The target is the sulfurtransferase complex subunit TusB from Thalassotalea.

Target sequence: MLHIIRQSPFQQDISHELACLLTSHDEVVLIDDGVYFCQCLHLQLLLDKSKTVYLVQEHAQARGISAAKGTLGITFDELSTLILEANKTLTWQT

Starting nanobody binder, numbered sequentially like the target: QVKLEESGGGLVQAGRSLRLSCAASEHTPIVYRMGWFRQAPGKERESVAVIDLARGTTSYADSVKGRFTISRDNAKKTLYLQMNSLKPEDTAVYYCAAQKPFRDSWTSWGQGTQVTVSS

Modelled complex:
């Protein structure tokens, strides 16, 4: 499953709920305000419990956010490919 | 699809070094792991070195640990294999491979580059 995180952990911290749902085969992509996970200690929980955590580079750059260690930067165009290749998606947004 | 092209193979004397390169096309889909594999005549293809592109973690076959180093230039999307202290047993066709998201298998392969180590 691909978890698409659009909301900031500083607006609503979904880390506990997400950690209960993640399996080692699940992947995460940080988009829009979800890129603020790069500045949150709870990012480590996502890194530990998921296969890969992706970061949309354009969304991070627009917010002045540097990619966190352990995340895989992708372009906005690559995001579309990632979503199409996923079997199931779950979006986290307010 | 991912298009992979190996280069840098050739004939080299034992004890010398060689650096293999694997270029991916600019239209390459997302990959999260890349690796080098080799196949000697009459043998099955074997894993040599693997790198996780997010975490940067690497793994090596026991036969090459301490002699070979896998690395990636993310800006150039190029994979490297530095092969030091080469032995005749390292003679093989070397293949670059990549693994796409949501796949448990190596989904893309290069055509291979021959490495021959003479004694």
């Amino acid at each position: 499953m691909l978890h698409i995180i659009r909301q900031s952990p500083f607006q609503q911290d979904i880390s506990h709920e997400l950690a209960c749902l993640l399996t080692s085969h699940d992947e995460v992509v940080l988009i829009d305000d979800g890129v603020y996970f790069c500045q949150c200690l709870h990012l480590q929980l996502l890194l530990d419990k998921s296969k890969t955590v992706y970061l949309v580079q354009e969304h991070a750059q627009a917010r002045g956010i540097s990619a966190a260690k352990g995340t895989l930067g992708i372009t906005f165009d690559e995001l579309s490919t990632l979503i199409l290749e996923a079997n199931k998606t779950l979006t986290w947004q307010t | 699809q991912v298009k992979l092209e190996e280069s840098g193979g050739g004939l080299v004397q034992a004890g010398r070094s060689l650096r293999l390169s694997c270029a991916a096309s600019e239209h390459t889909p997302i990959v999260y792991r890349m690796g080098w594999f080799r196949q000697a005549p009459g043998k099955e293809r074997e894993s040599v070195a693997v790198i996780d592109l997010a975490r940067g973690t690497t793994s090596y076959a026991d036969s090459v640990k301490g002699r070979f180093t896998i690395s990636r230039d993310n800006a150039k999307k190029t994979l490297y294999l530095q092969m030091n202290s080469l032995k005749p047993e390292d003679t093989a066709v070397y293949y670059c491979a990549a693994q796409k998201p949501f796949r448990d298998s190596w989904t893309s392969w290069g055509q291979g580059t021959q490495v021959t180590v003479s004694s």

Every structure and every effect on binding described here is predicted by computation rather than measured.

What does P101->Q + R103->Y do to the starting binder? In its CDR3 loop, P101 rests against target Y54 and L82, while R103 forms a salt bridge with target E85.

Computed binding goes down, and the starting sequence remains the working design. The variant cannot be placed reliably on the target. Losing proline's rigidity or arginine's charge could be responsible.

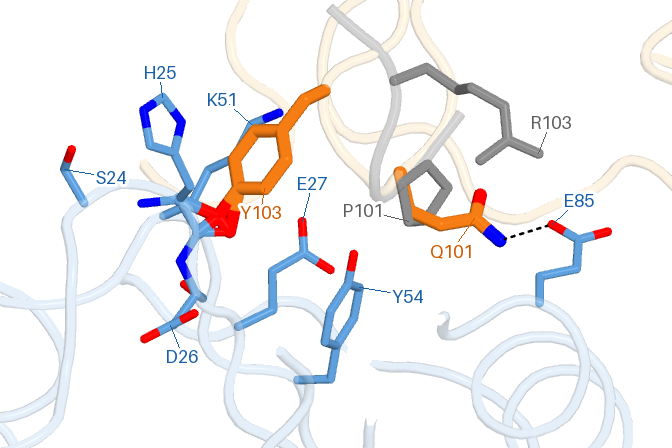
P101->Q + R103->Y near target Y54 and E85, with old side chains gray, new ones orange and target residues blue. These views use one predicted model apiece and draw its polar contacts as dashes; some don't hold up in repeat predictions, and the text doesn't count them.

How does L53->V + K100->R fare? Binder L53, in CDR2, only grazes target L72, and K100, in CDR3, pairs with the charge of target E85.

Computed binding goes up sharply, and both swaps enter the working design. V53 now sits against target L72, and R100 keeps the salt bridge. Binder Y32 loses a hydrogen bond to target K51, and binder R103 and D104 lose salt bridges to target E85 and K51, respectively. Better hydrophobic fit may help, but the contacts do not explain so large a gain.

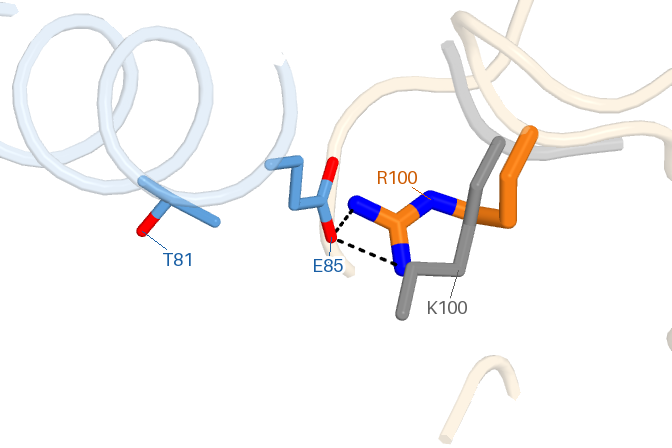
K100->R beside target T81 and E85.

What follows from T28->S + Y32->H, both in CDR1? T28 brushes target E78, and Y32 lies against target K51.

The pair is predicted to be harmless but no real help, so it is not kept. S28 remains peripheral, while H32 keeps the K51 contact and hydrogen-bonds to target E27. Binder D104 gains bonds to target H25 and K51, but binder I30 leaves target L82. These changes may offset one another.

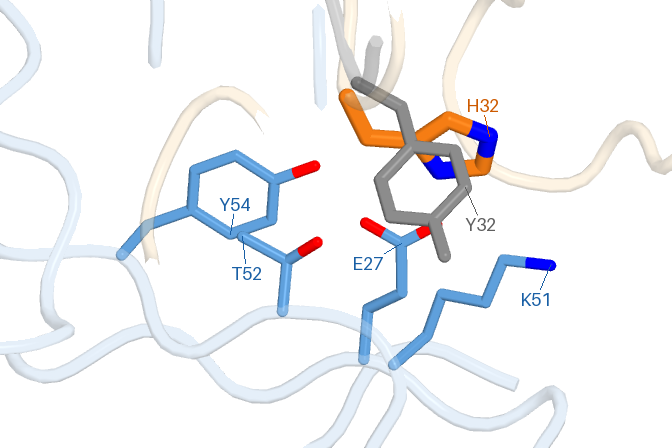
Y32->H among target E27, K51 and Y54.

What is the effect of R55->M + R103->E? R55, in CDR2, hydrogen-bonds to the backbone of target L47, S50 and K51, whereas R103 now just reaches target K51.

The step is strongly disfavored by the calculation and is dropped, with no dependable binding arrangement. Methionine cannot replace arginine's hydrogen bonds to backbone carbonyls, a plausible cost, and glutamate may also be repelled by the target's acidic residues.

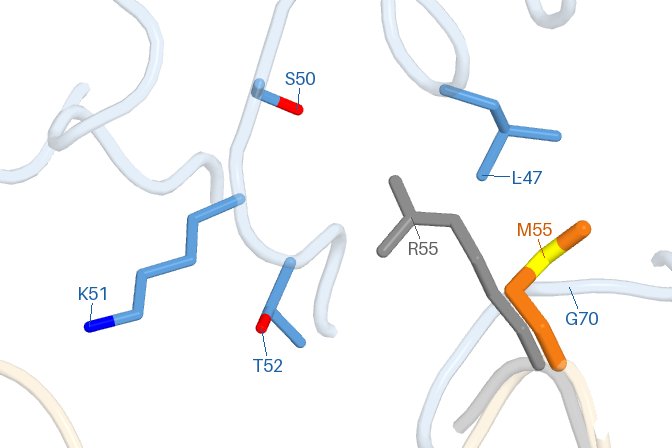
R55->M beside target L47, S50 and K51.

How about Y32->E + P101->D? In the working design, Y32 leans on target K51 and P101 on target L82.

Computed binding goes down steeply, so neither swap stays. No trustworthy complex emerges. Both swaps replace a ring with a carboxylate near target E27 or E85, so lost packing and charge repulsion are reasonable suspects.

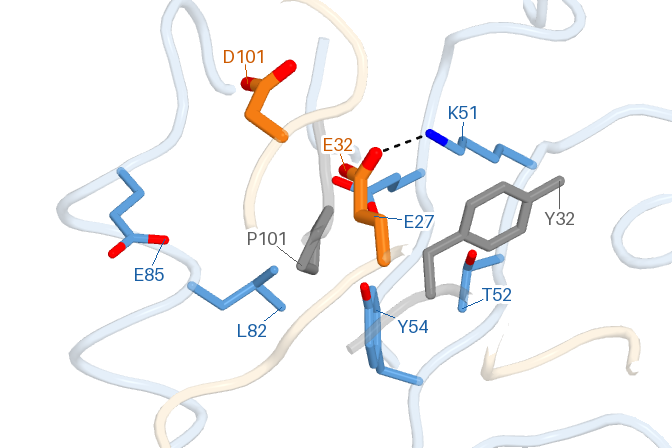
Y32->E + P101->D near target E27, K51, L82 and E85.

What happens with Y32->A + A54->D? Y32 contacts target K51, and A54, in CDR2, sits against target L72.

This is predicted to be very harmful and is set aside. The binder's placement becomes uncertain. Aspartate is costly to strip of water beside a leucine, which may be the problem, though removing the tyrosine ring could also contribute.

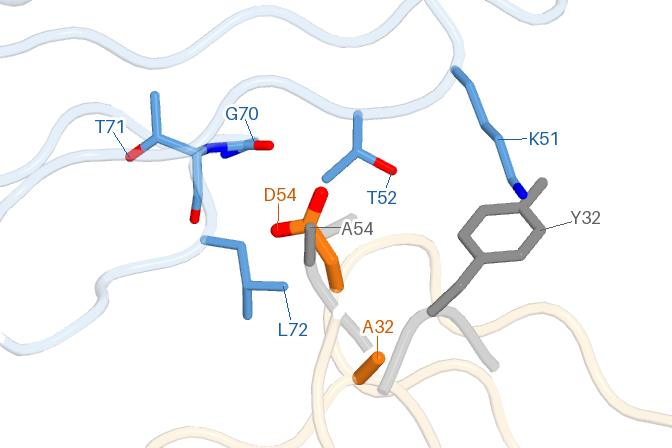
Y32->A + A54->D near target K51, T71 and L72.

Where does R100->K + F102->N lead? R100 forms a salt bridge with target E85. F102 nestles among target L2, E27, L82, E85 and A86, and its backbone hydrogen-bonds to E27.

The calculation heavily disfavors the pair, and the working design stands. There is no reliable structure to inspect. Lysine made the same salt bridge in the starting binder, so suspicion falls on polar asparagine in a largely hydrophobic patch, although the step also undoes part of an earlier favorable pair.

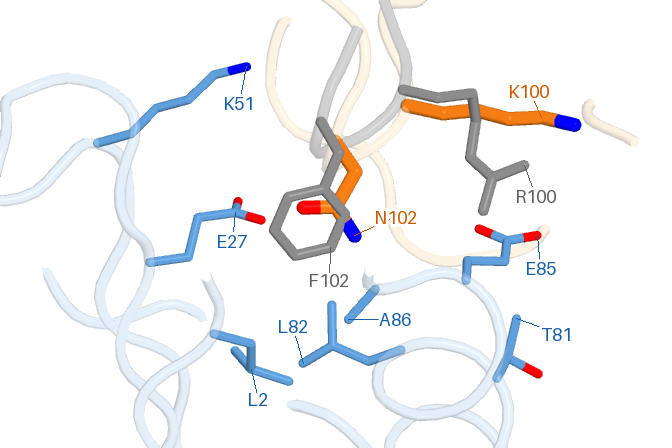
R100->K + F102->N near target L2, L82, E85 and A86.

What comes of Y32->T + F102->L? Y32 lies along target K51, while F102 occupies that same patch around target L2, L82 and A86.

The step is predicted to be helpful, and both swaps join the working design. L102 preserves phenylalanine's contacts, including the backbone hydrogen bond, and T32 meets target Y54. Binder P101 shifts from target L82 to Y54, and binder D104 gains a hydrogen bond to target H25. Meanwhile, binder I30 and V53 loosen from target L82 and L72, respectively, and binder R33 approaches the like charge of target K51. The patch apparently needs no aromatic ring, and the smaller side chains may let the loops settle around Y54, but neither swap can be credited alone.

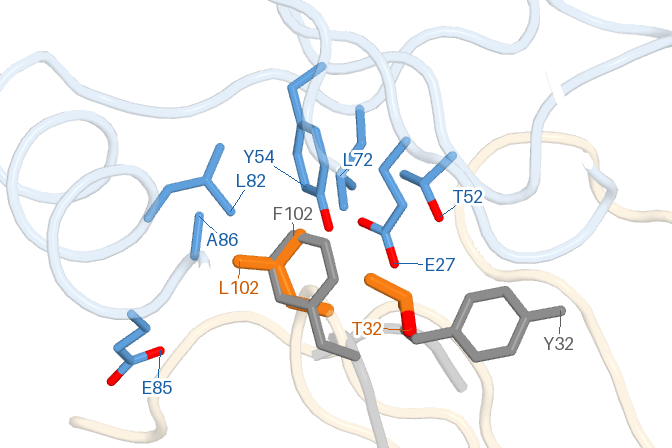
Y32->T + F102->L near target E27, Y54, L82 and A86.

How does the binder respond to D52->F + Q99->Y? D52, in CDR2, skims target K51, to which Q99, in CDR3, hydrogen-bonds.

Computed binding goes far down, and the swaps are discarded. No convincing fit is found. Bulky rings may crowd the target lysine while depriving it of a polar partner and a nearby negative charge.

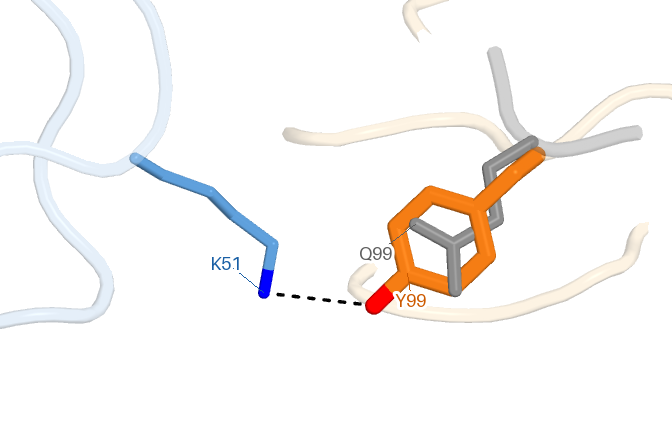
Q99->Y beside target K51.

What does V31->I + P101->G change? V31, in CDR1, has only a glancing contact with target L72, and P101 rests on target Y54.

The pair is disfavored by the calculation and is not carried forward. I31 still hardly reaches L72, and G101 only brushes target E27 and Y54, although binder I30 now settles against Y54. Glycine probably gives up both the packing and the loop restraint that proline supplies.

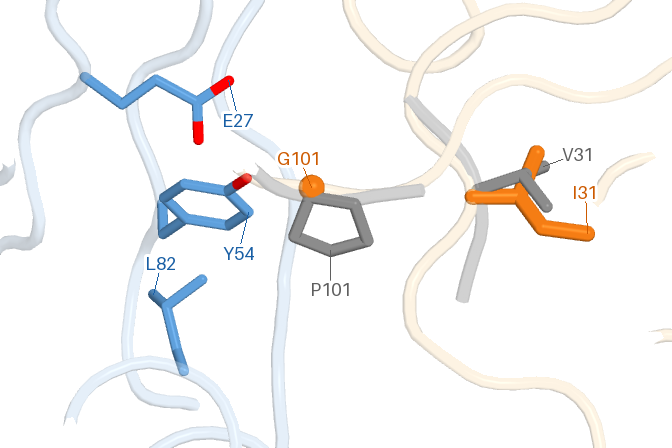
V31->I + P101->G with target E27, Y54 and L82.

What about V53->I + A54->E? V53 lightly touches target L72, while A54 is tucked against target T71 and L72.

The prediction is that this is severely harmful, so the working design is unchanged. The bound position is unresolved. Isoleucine is a modest change, making a long, charged glutamate in alanine's place the likelier cause.

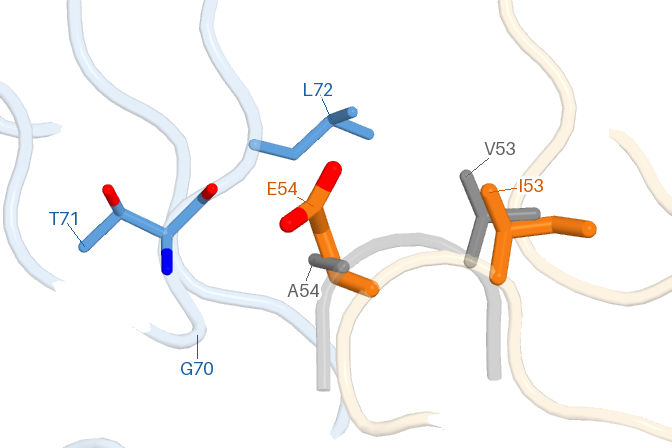
V53->I + A54->E beside target G70, T71 and L72.

How does A54->M + R103->G turn out? A54 contacts target T71 and L72, and the backbone of R103 now hydrogen-bonds to target K51.

Computed binding goes down by a wide margin, and the pair is dropped without yielding a credible complex. Methionine is hydrophobic, so size may matter at position 54 as well as charge. Alternatively, glycine may make CDR3 too flexible.

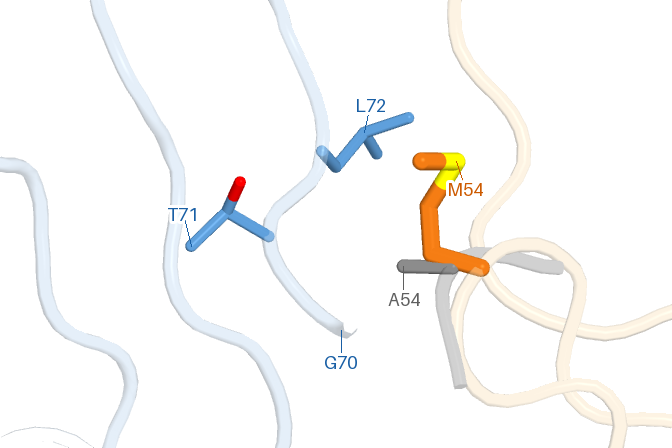
A54->M beside target G70, T71 and L72.

What results from D52->R + P101->T? D52 lies at the edge of contact with target K51, and P101 presses on target Y54.

The calculation strongly disfavors this step, and neither swap is retained. New contacts cannot be assigned with confidence. Arginine may repel the target lysine, while threonine lacks the ring that constrains proline's backbone.

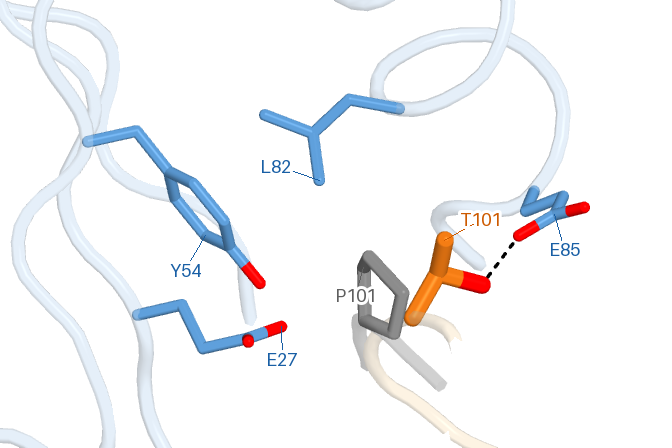
P101->T near target E27, Y54 and L82.

What does R55->V + Q99->D bring? R55 bonds to the target backbone at L47, S50 and K51, and Q99 also hydrogen-bonds to target K51.

It is predicted to be highly harmful and is left behind. The variant has no well-defined placement. Valine's side chain cannot donate hydrogen bonds, and aspartate, despite a charge that suits lysine, may be too short to stand in for glutamine.

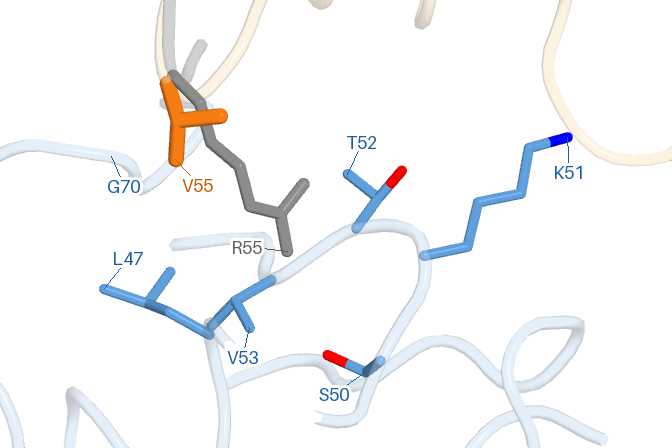
R55->V, laid onto the earlier design's pose, near target L47, S50 and K51.

How does P101->L + D104->Y compare? P101 meets target Y54. D104 lies against target H25, hydrogen-bonds to it and forms a salt bridge with target K51.

Computed binding goes down greatly, and the working design stays. The modelled complex is too uncertain to interpret. Tyrosine cannot keep the salt bridge, and two larger side chains may distort the loop.

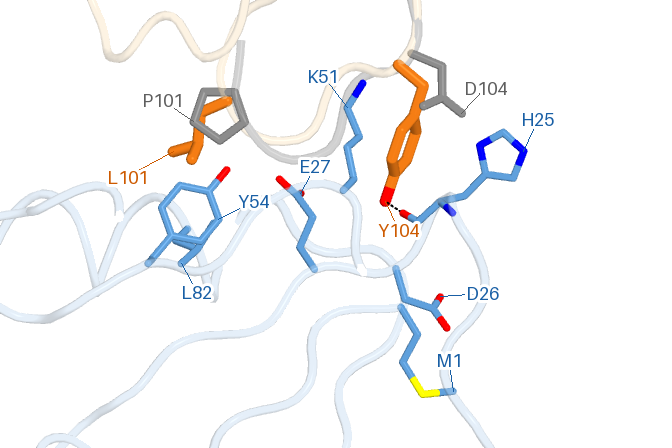
P101->L + D104->Y near target H25, K51 and Y54.

What is the outcome of T32->G + R100->N? T32 sits against target Y54, while R100 now only grazes target E85.

The pair is strongly disfavored by the calculation and is not adopted. No secure pose results. Glycine removes the side chain that meets Y54, and arginine's attraction to E85 may matter even without a close salt bridge.

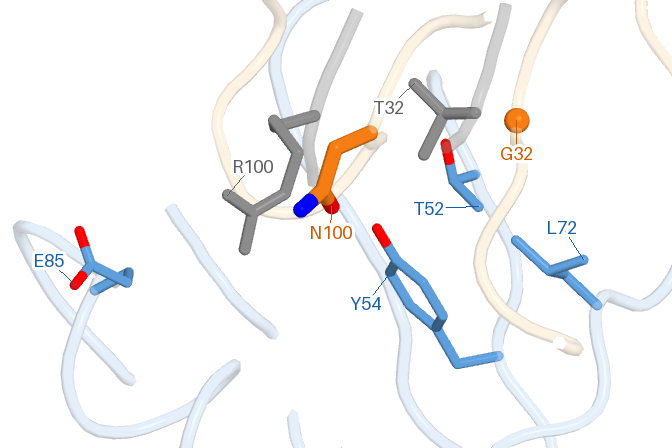
T32->G + R100->N near target Y54 and E85.

The best design overall carries Y32->T + L53->V + K100->R + F102->L, with a confidently modelled interface and far better predicted binding than the start.

Its sequence: QVKLEESGGGLVQAGRSLRLSCAASEHTPIVTRMGWFRQAPGKERESVAVIDVARGTTSYADSVKGRFTISRDNAKKTLYLQMNSLKPEDTAVYYCAAQRPLRDSWTSWGQGTQVTVSS

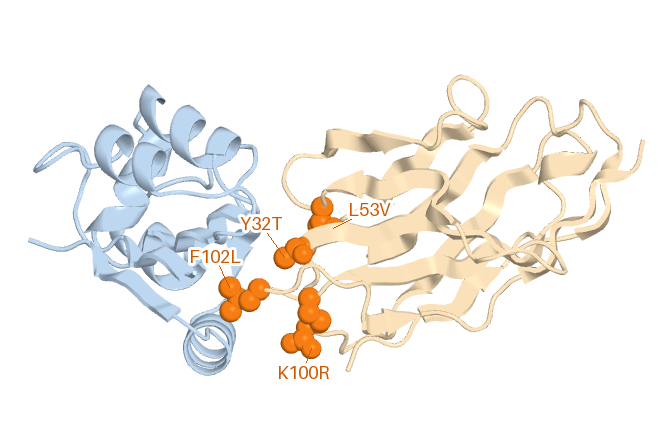
The whole final complex, with the target pale blue, the binder pale orange and side chains that differ from the start as orange spheres.

The predictions favor a binder that combines compact hydrophobic contacts with polar bonds around target K51. Binder position 102 suits a hydrophobic side chain such as leucine for the patch at target L2, L82 and A86. Proline at 101 and threonine at 32 cover target Y54, a small alanine at 54 fits against target T71 and L72, and isoleucine at 30 meets target I74 and E78. On the polar side, the favored residues are arginine at 55 for the target backbone, glutamine at 99 for target K51, aspartate at 104 for target H25 and K51, and arginines at 100 and 103.

Because the swaps come in pairs, each single-position preference is an inference. Within that limit, the predictions argue against replacing binder P101 or R55, putting acidic or bulky residues at 54, making 102 polar, introducing glycine at contact positions, or surrounding target K51 with new rings or more positive charge.